Q: Which surface of the target does this antibody Fv cover? The target is a HicA family toxin from a type II toxin-antitoxin system.

Target: MPSVPVISGQKALRTFTRAGWVYTRRHGSHMILTKPGMNTTLSIPDHKELDTGTLRSLIRKSGLTVEEFINLIY

Starting Fv: VH: EVQLVQSGAEVKKPGASVKVSCKASGYTFTDSQIHWVRQAPGQGLEWIGYIQPQFDLTTYRRKFQGRVTMTADTSTSTVYMELSSLRSEDTAVYYCARLEIKTYPLDYWGQGTLVTVSS VL: DVQVTQSPSSLSASVGDRVTITCRSSQSLVLRNGKNALSWYLHKPGKAPQLLIYEASKRASGVPDRFSGSGSGTDFTLTISSLQPEDFATYYCQQYYLQPFTFGQGTKVEIK

A: It covers a helix carrying Arg14 to Ala19, the strand from Val22 to Arg25, and the loop around Gly37. Antibody residues take the prefix H: or L: for the heavy or light chain, and unprefixed residues are the target's. Numbering runs sequentially along each chain. All structures and effects on binding here are computed predictions, not measurements.

Q: With tyrosine in place of H:Gln33, how well does the antibody bind?

A: Probably far less well than before. This CDR-H1 glutamine only grazes Val22, and with tyrosine no reliable binding arrangement emerges. The ring may be too bulky for the space. The starting design stays.

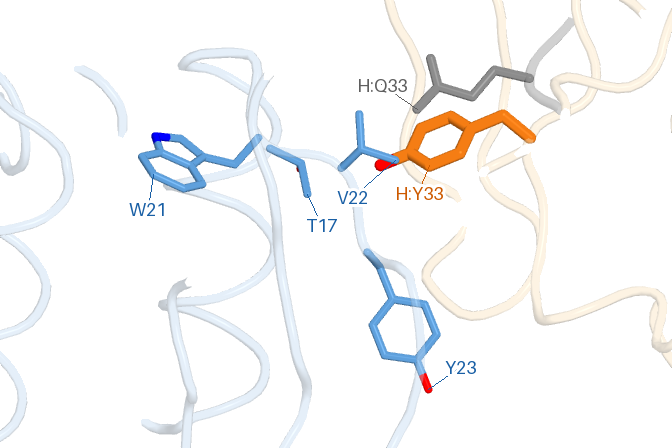
Tyrosine (orange) in place of H:Gln33 (gray), with target residues Thr17, Trp21, Val22 and Tyr23 in blue. Dashes in these pictures mark polar contacts in a single prediction; the description keeps to bonds found in a majority of the models.

Q: Would aspartate in place of L:Arg32 be preferred over the starting design?

A: Yes, it is predicted to bind better, and it is carried forward. In CDR-L1, both residues make a backbone hydrogen bond with Gly37 and rest against Met38. Aspartate gives up arginine's hydrogen bonds to the backbone of Arg60 and Lys61, but a negative charge plausibly suits those positive neighbours better.

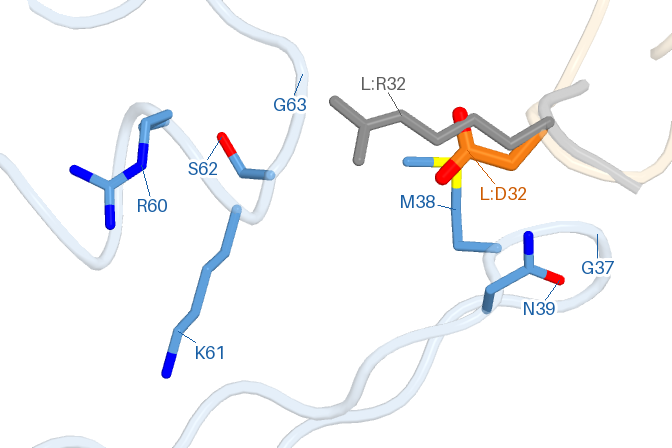
Aspartate in place of L:Arg32, with the target's Gly37, Met38, Arg60 and Lys61.

Q: Does tyrosine in place of L:Leu31 give the target a stronger partner than the best design so far?

A: No, an equivalent one is predicted, so leucine stays. Leucine touches Gly37, while the ring also reaches Lys35 and Pro36. That gain may be cancelled elsewhere: L:Asp32 and L:Tyr97 lose their backbone hydrogen bonds to Gly37 and Lys35, and H:Tyr104 loses contact with Gly20.

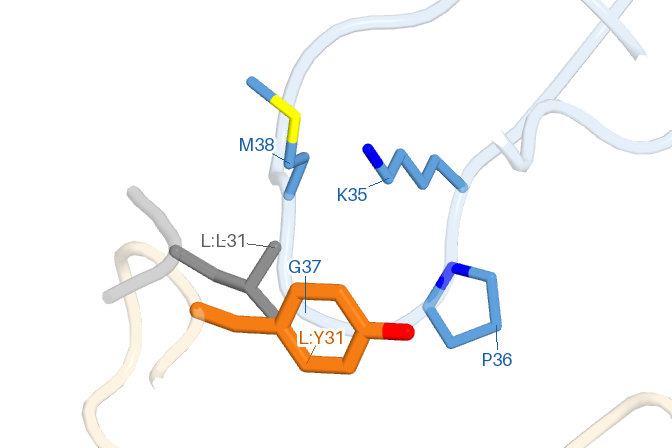
Tyrosine in place of L:Leu31, with the target's Lys35 to Met38.

Q: Would lysine in place of L:Asp32 improve our hit?

A: No, it is a predicted setback, and aspartate stays. Lysine still lies against Met38 but loses the backbone hydrogen bond with Gly37. Both positive residues trail aspartate here, which fits repulsion from Arg60 and Lys61.

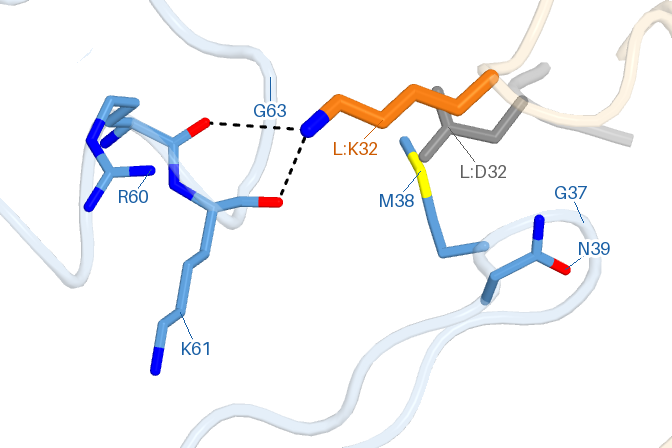
Lysine in place of L:Asp32, with the target's Gly37, Met38, Arg60 and Lys61.

Q: How well does it bind with valine in place of H:Phe55?

A: Probably less well than before, so the mutation is dropped. This CDR-H2 phenylalanine lies across Tyr23 and Thr24, whereas valine reaches only Tyr23. Covering less of the strand is the likely cost.

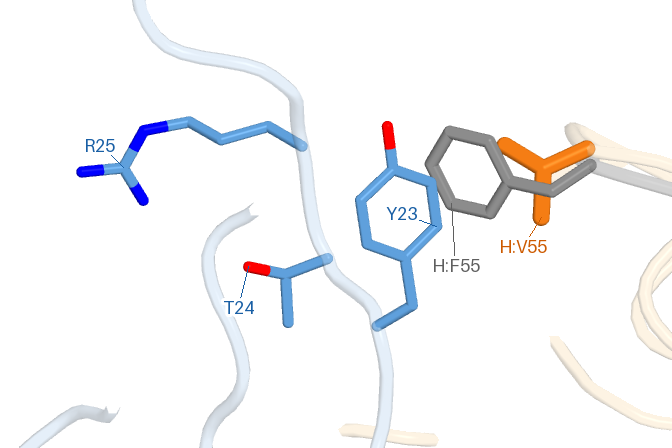
Valine in place of H:Phe55, with the target's Tyr23, Thr24 and Arg25.

Q: Would a design with phenylalanine in place of H:Leu57 and glutamine in place of L:Asn33 be preferred?

A: Yes, it is predicted to bind far better and becomes the best design so far. The CDR-H2 leucine touches Tyr23 at this stage; phenylalanine instead lies against Arg14 and Thr17, whose side-chain carbons can support a flat ring. In CDR-L1, glutamine loses asparagine's packing and backbone hydrogen bond with Gly37 and merely brushes Asn39. Meanwhile L:Leu31 gains contact with Lys35 and Met38, and L:Lys35 with Gly37. The mutations arrive together, so neither can take sole credit.

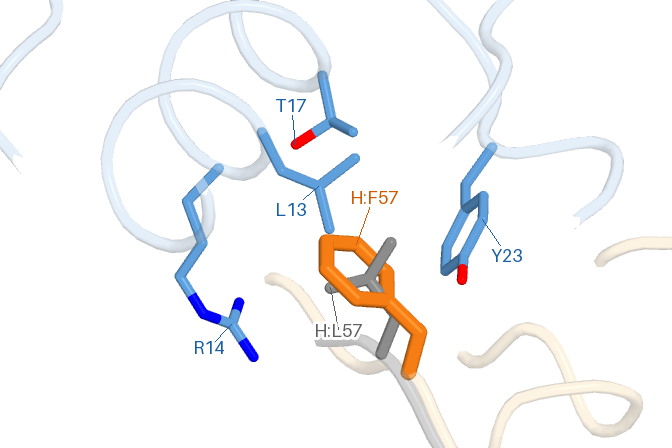
Phenylalanine in place of H:Leu57, with the target's Leu13, Arg14, Thr17 and Tyr23.

Q: Do proline in place of H:Phe55 and leucine in place of H:Ile101 make a stronger partner?

A: Yes, a stronger one in the prediction, and both are kept. Proline covers Tyr23, Thr24 and Arg25, as phenylalanine does by now, and H:Phe57 gains contact with Tyr23. In CDR-H3, leucine only skims Val22, where isoleucine sat closely. Proline's rigid backbone may set CDR-H2 in a favourable shape, though its effect cannot be separated from leucine's.

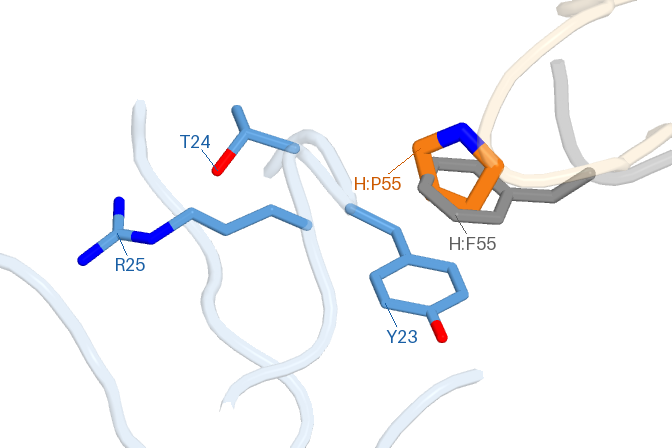
Proline in place of H:Phe55, with the target's Tyr23, Thr24 and Arg25.

Q: Would switching to alanine in place of H:Leu99 improve the hit?

A: Yes, it is a predicted improvement and is carried forward. Neither residue at this CDR-H3 position holds any consistent contact with the target, so the contacts do not explain the result. A smaller side chain might let the loop settle differently.

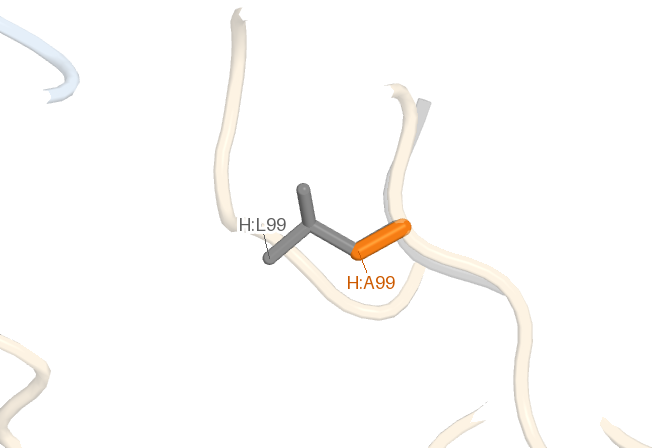
Alanine in place of H:Leu99, with no target residue near enough to be drawn.

Q: With isoleucine in place of L:Leu98, how well does it bind?

A: Probably about as well as before, so leucine stays. Both of these similar hydrophobic side chains sit against Ala19 from CDR-L3. Isoleucine also reaches Leu72, without evident benefit.

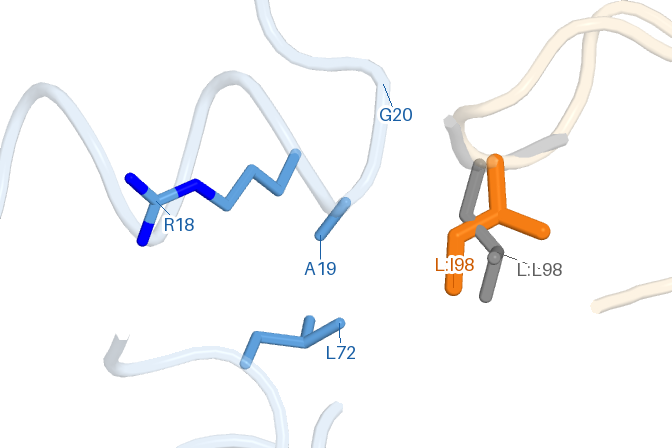
Isoleucine in place of L:Leu98, with the target's Arg18, Ala19, Gly20 and Leu72.

Q: Would phenylalanine in place of H:Pro55, with asparagine in place of L:Gln33, be preferred?

A: No, the best design so far is predicted to bind better and is retained. Asparagine recovers its packing and backbone hydrogen bond with Gly37, and L:Asp32 gains packing against Asn39. Phenylalanine covers the same strand residues as proline, but H:Phe57 loses Tyr23 and H:Tyr104 loses Pro36. Those losses may outweigh the gains, although either mutation could be responsible.

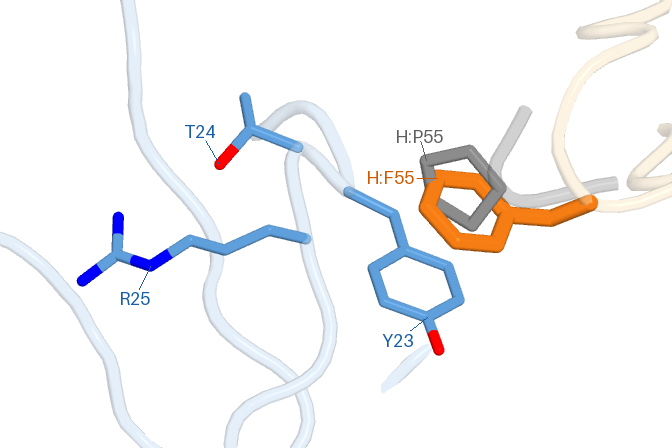
Phenylalanine in place of H:Pro55, with the target's Tyr23, Thr24 and Arg25.

Q: Does histidine in place of H:Tyr104 give the target a stronger partner?

A: No, the modelled partner is equivalent, and tyrosine stays. Either ring rests against Pro36 from CDR-H3, which suggests that the smaller one suffices for this contact.

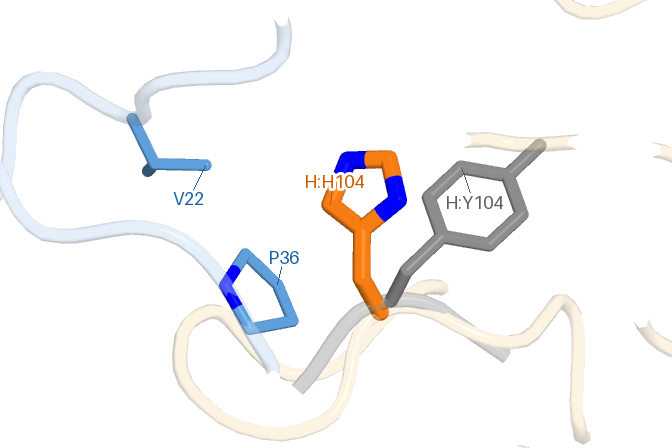
Histidine in place of H:Tyr104, with the target's Val22 and Pro36.

Q: Would aspartate in place of H:Pro55 and glutamate in place of H:Phe57 improve the hit?

A: No, they are a large predicted setback, and neither is kept. Proline covers Tyr23 to Arg25, while phenylalanine spans Leu13, Arg14, Thr17 and Tyr23. With the two acids, the antibody cannot be placed on the target with confidence. Despite its arginines, this patch seems to favour nonpolar packing, and burying charges means stripping away their water. The share of each mutation is unknown.

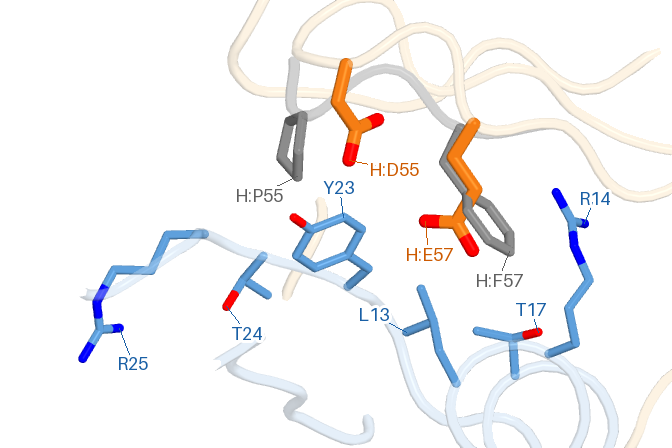
Aspartate in place of H:Pro55 and glutamate in place of H:Phe57, laid onto the earlier design's pose, with the target's Leu13, Arg14, Thr17 and Tyr23 to Arg25.

Q: How well does it bind with alanine in place of L:Gln33?

A: Probably about as well as before, and glutamine stays. Glutamine has only a glancing contact with Asn39 and alanine has no lasting one, so there seems little to lose by trimming the side chain.

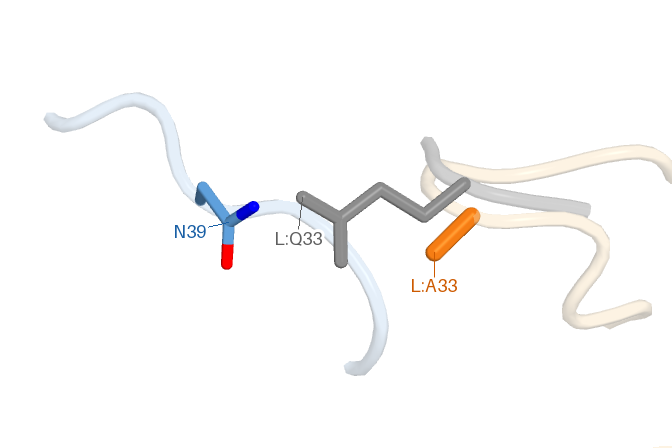
Alanine in place of L:Gln33, with the target's Asn39.

Q: Would phenylalanine in place of H:Pro55, with arginine in place of L:Asp32, be preferred?

A: No, the best design so far is expected to bind better, so both are dropped. Phenylalanine keeps the strand contacts, but H:Phe57 again loses Tyr23. Arginine touches Gly37 and hydrogen bonds to its backbone, yet lacks aspartate's packing against Met38 and its hydrogen bond to the Asn39 backbone. This agrees with the earlier results at both positions without showing which matters more.

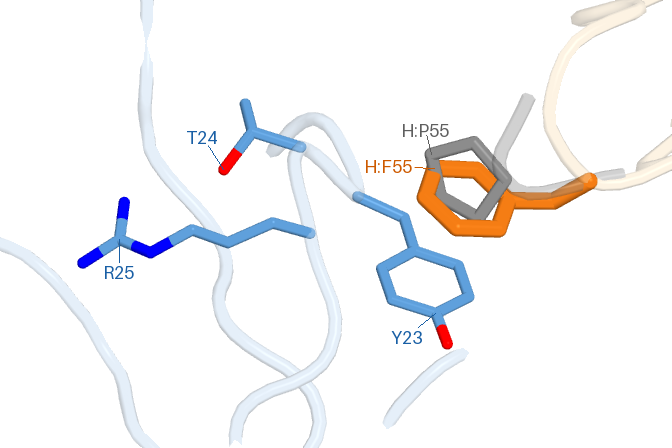
Phenylalanine in place of H:Pro55, with the target's Tyr23 to Arg25.

Q: Do tyrosine in place of H:Phe57 and phenylalanine in place of L:Leu98 make a stronger partner?

A: No, an equivalent one is predicted, and neither is adopted. Tyrosine keeps the ring's contacts and adds hydrogen bonds to Arg14 and Thr17, while L:Phe98 keeps Ala19 and adds Leu64. The new hydrogen bonds may simply replace ones made with water, or the mutations may offset each other.

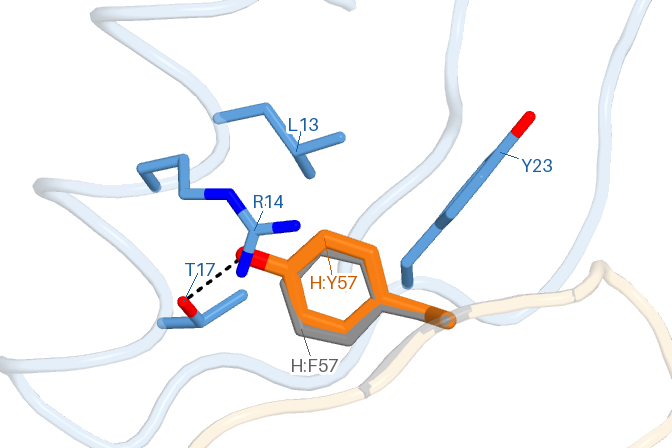
Tyrosine in place of H:Phe57, with the target's Leu13, Arg14, Thr17 and Tyr23.

Q: Which design is best overall?

A: The one carrying H:Pro55, H:Phe57, H:Ala99, H:Leu101, L:Asp32 and L:Gln33. It is predicted to bind far better than the start, and its interface is modelled with confidence.

Final Fv: VH: EVQLVQSGAEVKKPGASVKVSCKASGYTFTDSQIHWVRQAPGQGLEWIGYIQPQPDFTTYRRKFQGRVTMTADTSTSTVYMELSSLRSEDTAVYYCARAELKTYPLDYWGQGTLVTVSS VL: DVQVTQSPSSLSASVGDRVTITCRSSQSLVLDQGKNALSWYLHKPGKAPQLLIYEASKRASGVPDRFSGSGSGTDFTLTISSLQPEDFATYYCQQYYLQPFTFGQGTKVEIK

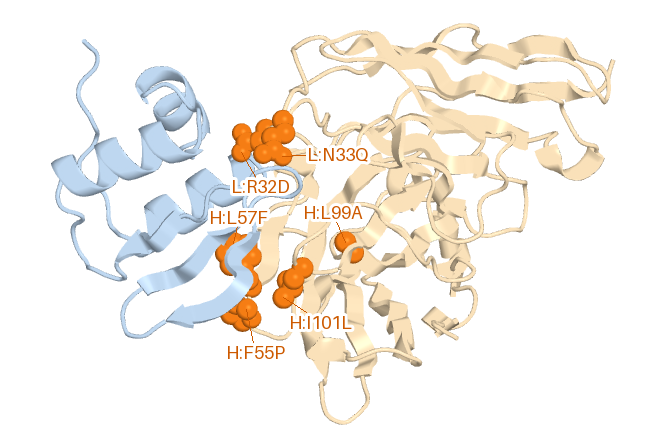
The whole final complex, with the target pale blue, the antibody pale orange and the side chains that differ from the start as orange spheres.

Q: What does this target want from a binder?

A: On the helix and strand, the predictions favour nonpolar cover from CDR-H2: an aromatic ring at H:57 spanning Leu13, Arg14, Thr17 and Tyr23, and proline at H:55 against Tyr23 to Arg25. Both preferences rest on paired mutations. At the Gly37 loop they favour aspartate at L:32, and away from direct contact, alanine over leucine at H:99, each supported by a single mutation.

Hydrogen bonds surround these positions, from H:Gln52 to Tyr23, H:Thr58 to Arg14, L:Tyr97 to Lys35, and L:Gln99 to Thr17 and Arg18, though no design varies those residues. There is latitude for leucine or tyrosine at L:31, glutamine or alanine at L:33, a hydrophobic residue at L:98, and tyrosine or histidine at H:104.

The predictions disfavour tyrosine at H:33, valine at H:55, acids at H:55 and H:57 together, and positive charge at L:32. Extra contacts alone do not reliably improve predicted binding, so each mutation is best judged along with what its neighbours gain or lose.